Side-chain swaps in a nanobody directed at RsfS

The nanobody covered a patch of the ribosomal silencing factor RsfS, from the SAR202 cluster, where strands and helices presented aromatic and aliphatic side chains next to a loop and several charged residues. All structures here were computed, and every gain or loss is likewise a calculated estimate, not a measurement.

Target sequence: MLTPVEKGHKLVDIASDLQAEDIVLLDIRDLSAFADYFVILTTTTSRQARALREDMVKKFKDVGVPLSHGEGASDSGWQLLDFGDVVVHLFGEADREFYSLEELWSRAHEVVRVQ

Starting nanobody sequence: EVKLVESGGGLVQPGGSLRLSCAASGSTVSDIIMGWYRQTPGKQRDLVADIIPFGVTLYGDSVKGRFTISRDNTKNTVYLQMNSLKPEDTAVYYCYGYRGKNQRYWGQGTQVTVSS

Residues are numbered sequentially along each chain, without an antibody numbering scheme. At the start, the binder's CDR2 lay across target F38, W78, L80 and W105 and ran beside the loop around L31, while CDR3 met the target from E97 to L104. Each round made one or more swaps in the parent sequence, meaning the best binder up to that point.

In round 1, F54Y was computed to be unfavorable. Binder F54, in CDR2, had rested against target E71, W78 and L80, whereas the tyrosine variant could not be placed reliably on the target. The added hydroxyl may have been hard to accommodate beside these largely nonpolar neighbors.

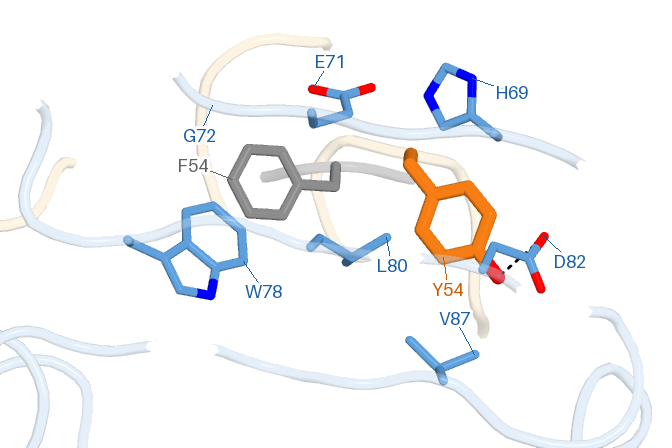
F54Y near target E71, W78 and L80, with the old side chain gray, the new one orange and target residues blue. In every panel, a dashed line is a polar contact in that particular model; only those that persist from model to model count as bonds in the text.

Round 2 introduced Y59L/G100R, which the calculation disfavored. Binder Y59 had formed a main-chain hydrogen bond with target L31, and binder G100 had only grazed target F98 and Y99. No dependable binding mode emerged. Leucine can in principle make the same backbone bond, but the two effects were not separated.

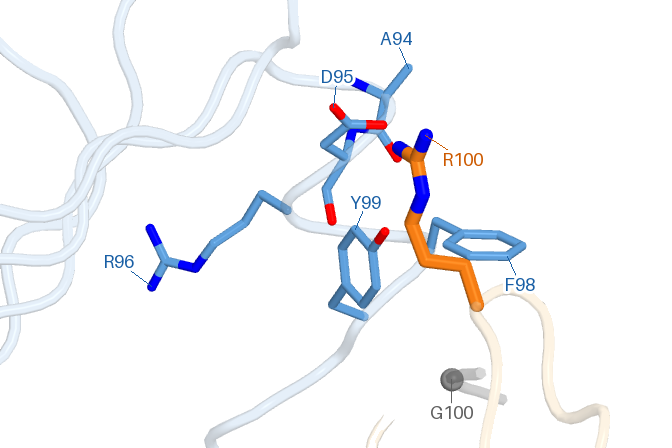
G100R overlaid on the parent's pose, near target F98 and Y99.

D50K, in round 3, was expected to reduce affinity. The binder's aspartate had been hydrogen-bonded to target W105, and the variant's position was uncertain. Lysine reverses the charge and cannot accept a hydrogen bond from an indole, either of which could account for the loss.

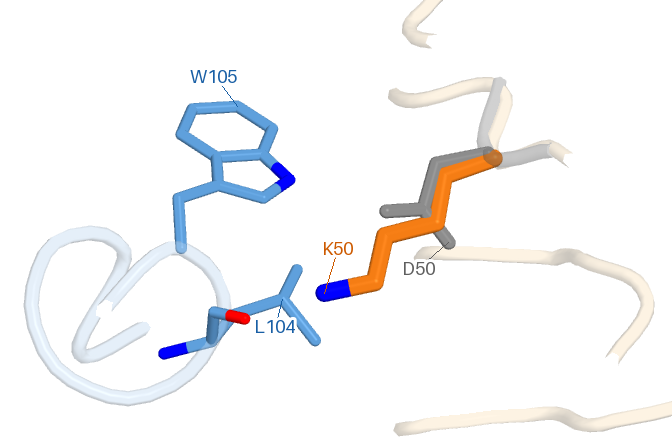
D50K overlaid on the parent's pose, beside target L104 and W105.

The I52R/R104L pair of round 4 was disfavored by the calculation. Binder I52 had sat against target W78 and W105, while binder R104 made only glancing contact with target E103 and L104. The variant gave no trustworthy complex. Burying a charge among tryptophans was a plausible cost, though it was not tested alone.

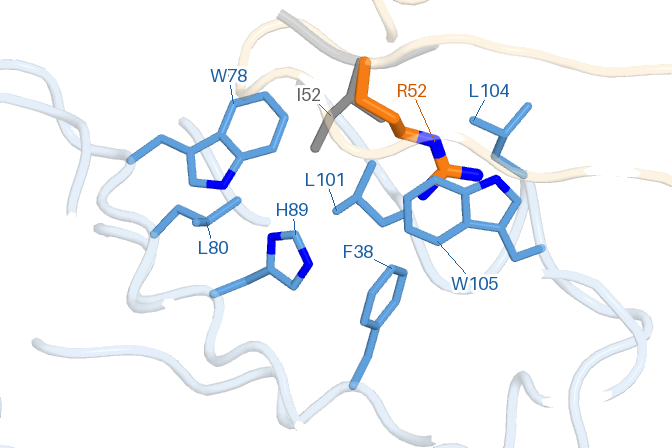
I52R superimposed on the parent's pose, among target W78, L101 and W105.

In round 5, I33L was computed to be unfavorable. Binder I33, in CDR1, had leaned on target L104, and the leucine variant had no well-defined placement. Because the two side chains are isomers of similar hydrophobicity, shape probably mattered here.

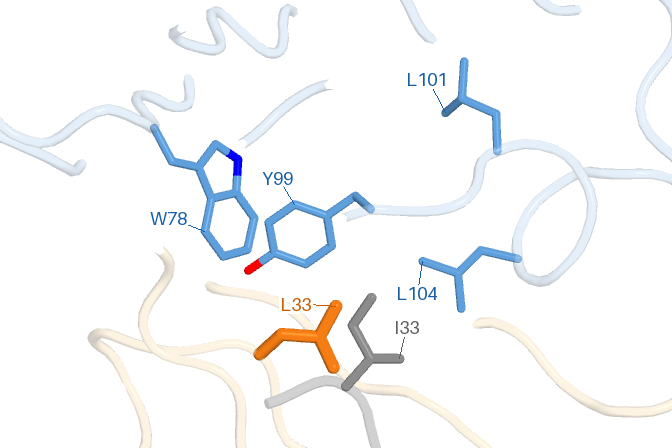
I33L with target Y99, L101 and L104.

Round 6 combined I52L/T57L and was expected to reduce affinity. In the parent sequence, I52 contacted target W78 and W105, and the backbone of binder T57 bonded to target S32. With no reliable model of the variant, the contacts could not show which swap was responsible.

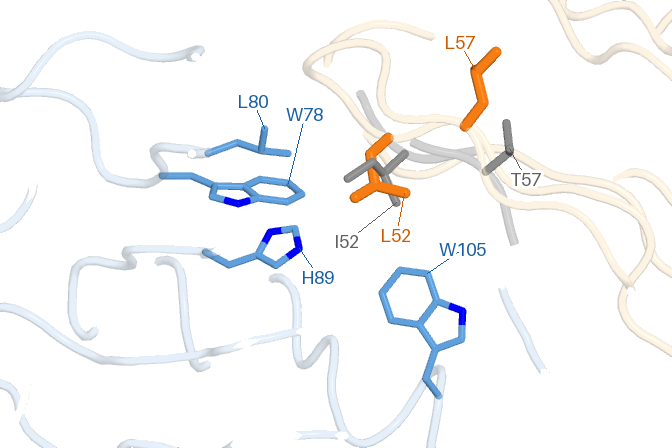
I52L/T57L with target W78, L80, H89 and W105.

F54T followed in round 7 and was disfavored by the calculation. The variant could not be positioned with confidence. Threonine is short, polar and branched near the backbone, so it was probably a poor substitute for the ring that had covered target E71, W78 and L80.

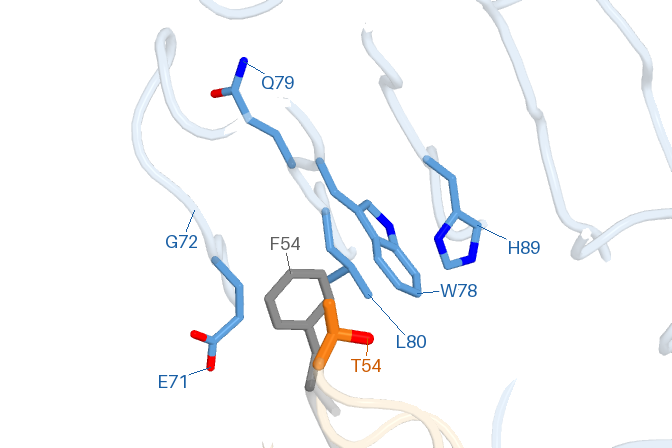
F54T beside target E71, W78, Q79 and L80.

For I52A/G100V, in round 8, the computed effect was unfavorable, and the binding geometry was unresolved. Alanine removed most of the side chain that had met target W78 and W105, while valine added bulk near target F98 and Y99. Either change could have contributed.

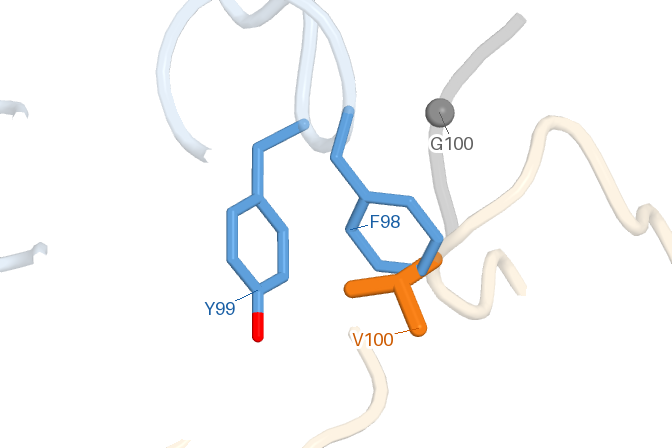
G100V overlaid on the parent's pose, next to target F98 and Y99.

Y98D, the swap of round 9, was expected to reduce affinity. Binder Y98 had hydrogen-bonded to the backbone of target Y99 and S100 and lain against target L104. The variant had no convincing placement. Aspartate may have been too short to reach that backbone, and its charge could have been repelled by target E103.

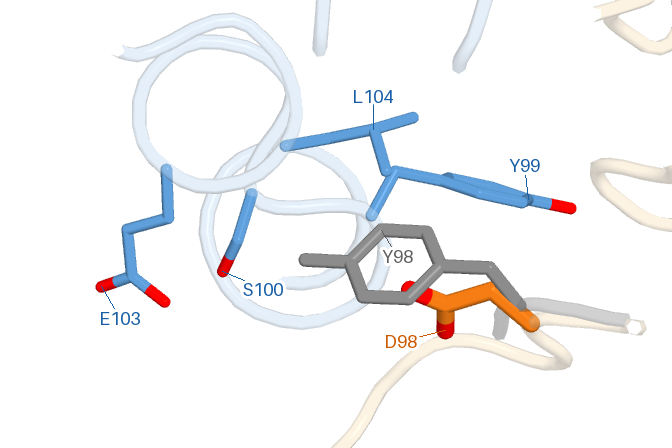
Y98D superimposed on the parent's pose, with target Y99, S100, E103 and L104.

In round 10, R99Y was computed to be favorable. Both the old and the new CDR3 side chain lay against target F98, and binder L58 gained a contact with target S32. An aromatic ring plausibly complemented the phenylalanine better than a flexible, charged arginine did. R99Y entered the parent sequence.

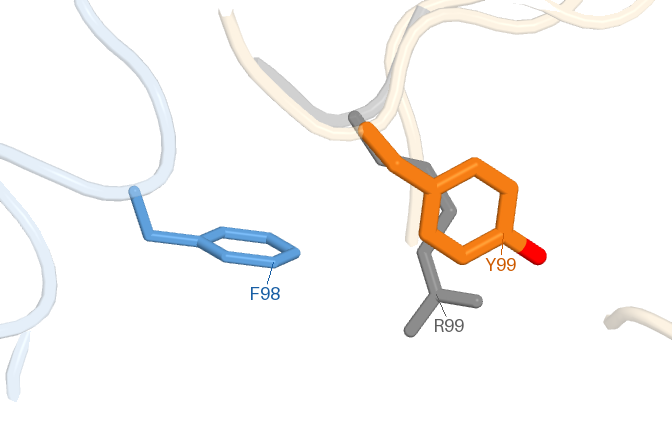
R99Y beside target F98.

Round 11 tested D50Y, which was strongly disfavored by the calculation. In the updated parent, D50 formed a hydrogen bond with target W105 and a salt bridge with target R107. Tyrosine gave up the negative charge and probably crowded the site, and no credible complex was obtained.

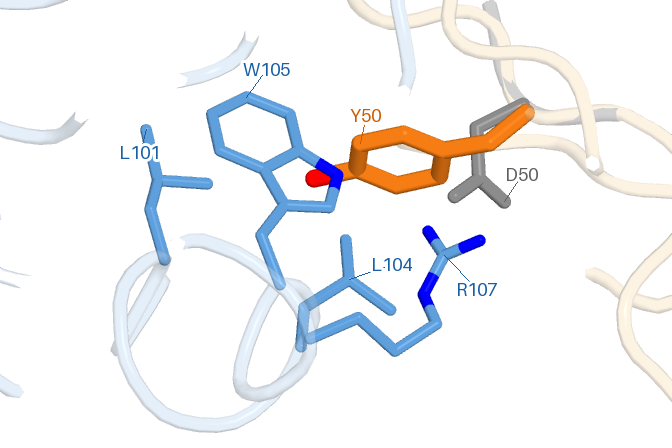
D50Y overlaid on the parent's pose, near target L104, W105 and R107.

F54L/Y98R, in round 12, was expected to enhance affinity. Binder L54 kept the contacts with target E71, W78 and L80 and also reached Q79. Binder R98 preserved the hydrogen bonds to the backbone of target Y99 and S100, exchanging the tyrosine's packing against target Y99 and L104 for a salt bridge with E103. Binder I52 also came to touch target L101. A closer nonpolar fit and complementary charge may both have helped, but neither swap was tested alone. Both were carried forward.

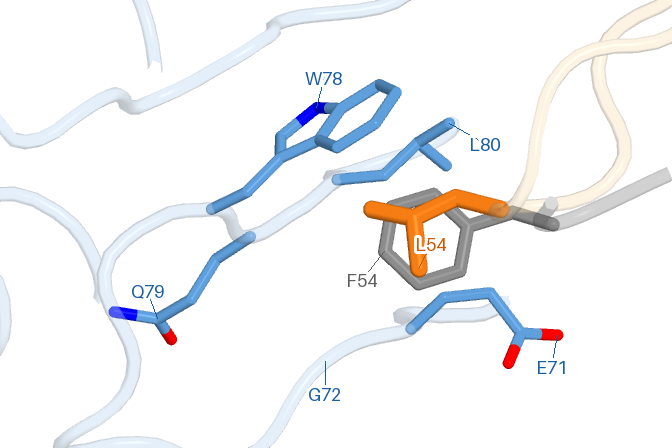
F54L with target E71, W78, Q79 and L80.

Round 13 brought I33N/L54I, computed to be highly unfavorable. Asparagine put a polar amide where binder I33 had met target L104, and isoleucine moved the branch point of the side chain lying on target E71, W78, Q79 and L80. The variant's orientation was uncertain, and the loss could not be assigned to one swap.

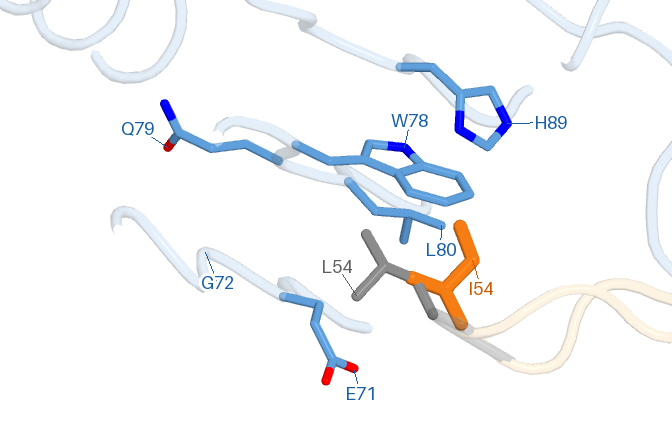
L54I near target E71, W78, Q79 and L80.

In round 14, D50E was disfavored by the calculation. In this parent, D50 rested against target L104, whereas the glutamate scarcely reached that residue. Since the charge was unchanged, the result suggested that aspartate's compact shape mattered at this position.

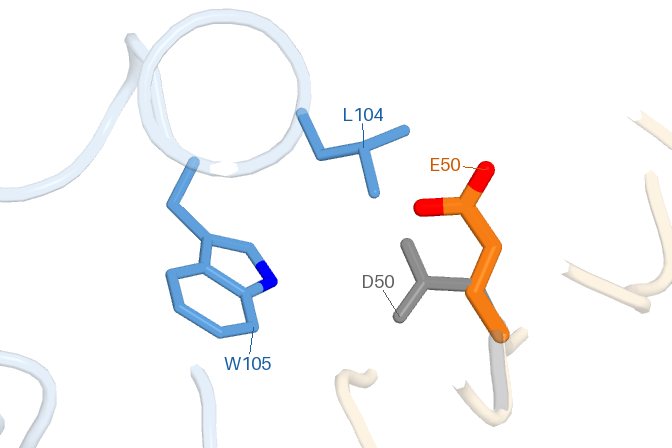
D50E beside target L104 and W105.

G100A, in round 15, was expected to reduce affinity sharply. Binder G100 had merely brushed target F98, yet adding a methyl group left the complex without a reliable arrangement. So light a contact did not explain the loss. CDR3 may have needed a backbone conformation that glycine adopts more readily than other residues.

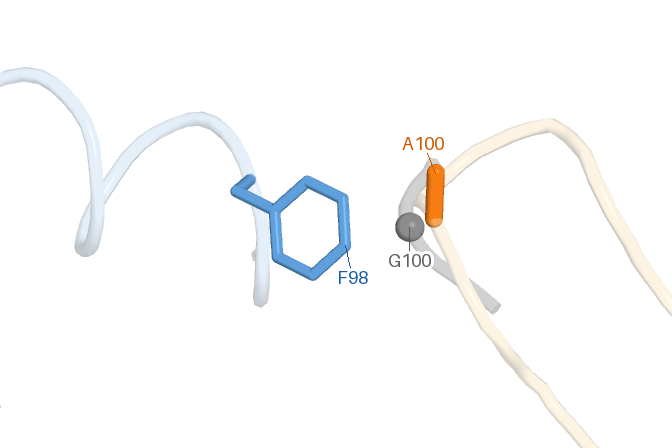
G100A next to target F98.

The swap in round 16, I52V, was strongly favored by the calculation. Binder I52 had contacted target W78, L101 and W105, and valine retained the tryptophans while releasing L101. The contacts alone did not account for so large a gain. Possibly the slightly smaller side chain, with the same branching, let CDR2 settle with less strain. I52V joined the parent sequence.

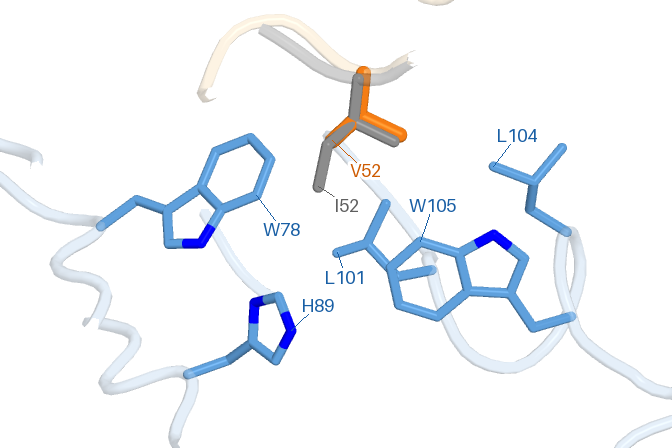
I52V among target W78, L101 and W105.

In round 17, L54R/Y59E was computed to be unfavorable. Binder R54 stayed against target E71, W78 and L80 and bonded to the W78 backbone, but lost Q79. Binder E59 kept the main-chain bond with target L31 and added a hydrogen bond to the backbone of target A33. Elsewhere, binder D31 and T57 gained hydrogen bonds to target Y99 and S32, respectively, and binder V56 met target F34. However, binder D50 lost its bond to target W105, and binder L58 parted from target S32 and F38. The new, mostly polar contacts apparently did not repay those losses.

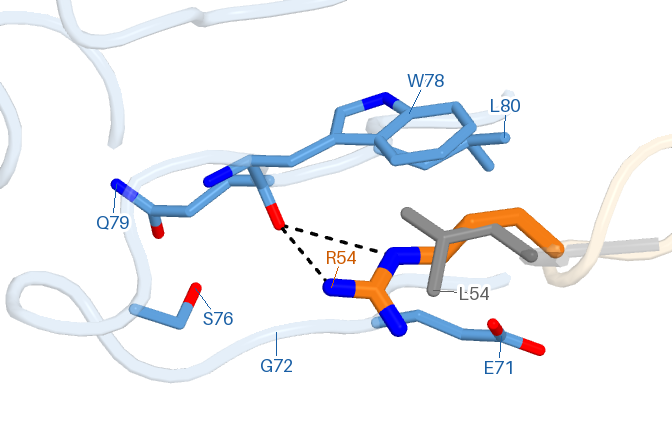
L54R with target E71, W78, Q79 and L80.

Y99L, in round 18, was expected to reduce affinity. The binder's tyrosine had lain against target F98, with which leucine made only marginal contact. Together with round 10, this suggested that the site rewarded a broad aromatic face more than hydrophobicity alone.

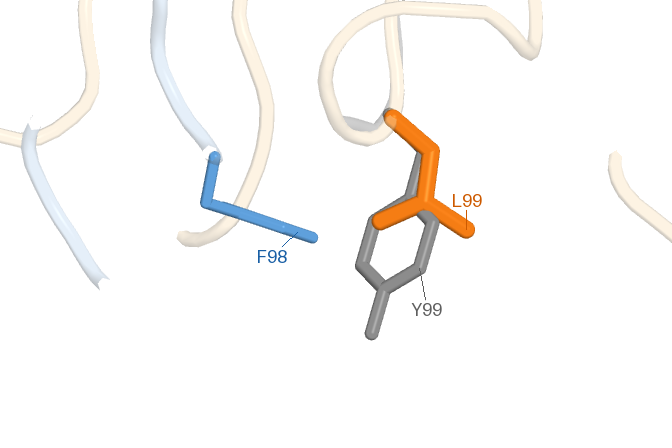
Y99L beside target F98.

The best design overall was that of round 16, carrying I52V/F54L/Y98R/R99Y. It was computed to be far more favorable than the starting nanobody, although confidence in its predicted interface was only moderate.

Final nanobody sequence: EVKLVESGGGLVQPGGSLRLSCAASGSTVSDIIMGWYRQTPGKQRDLVADIVPLGVTLYGDSVKGRFTISRDNTKNTVYLQMNSLKPEDTAVYYCYGRYGKNQRYWGQGTQVTVSS

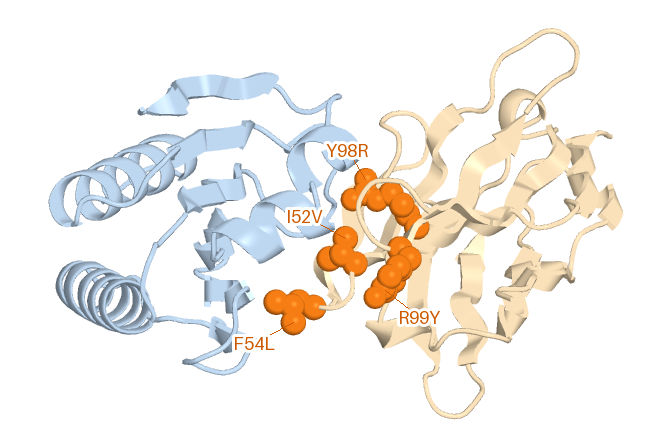
The whole final complex, with the target pale blue, the binder pale orange and the side chains of I52V/F54L/Y98R/R99Y as orange spheres.

Taken together, the predictions favored a binder whose CDR2 laid compact nonpolar side chains on the target's aromatic patch. Valine was preferred at binder position 52, against target W78 and W105, while alanine, leucine and arginine appeared only in disfavored pairs. Leucine at binder position 54, favored alongside Y98R, covered target E71 and W78 through L80. Binder P53, V56 and L58, which were never varied, extended this surface, and binder Y59 and K64 hydrogen-bonded to the target backbone at L31 and R29. Near target L104 and W105, the calculation preferred to keep binder I33 and the short, acidic D50.

In CDR3, the predictions favored a long hydrogen-bond donor at position 98 to reach the backbone of target Y99, an aromatic ring at binder position 99 for target F98, and glycine at binder position 100. Positive charge appeared to suit the area around target E103, although its salt-bridge partner in the final model was binder R104 rather than R98. The changes they argued against were larger side chains at binder positions 50 and 100, aspartate at 98, polar groups at 54, and extra hydrogen bonds gained at the expense of existing packing.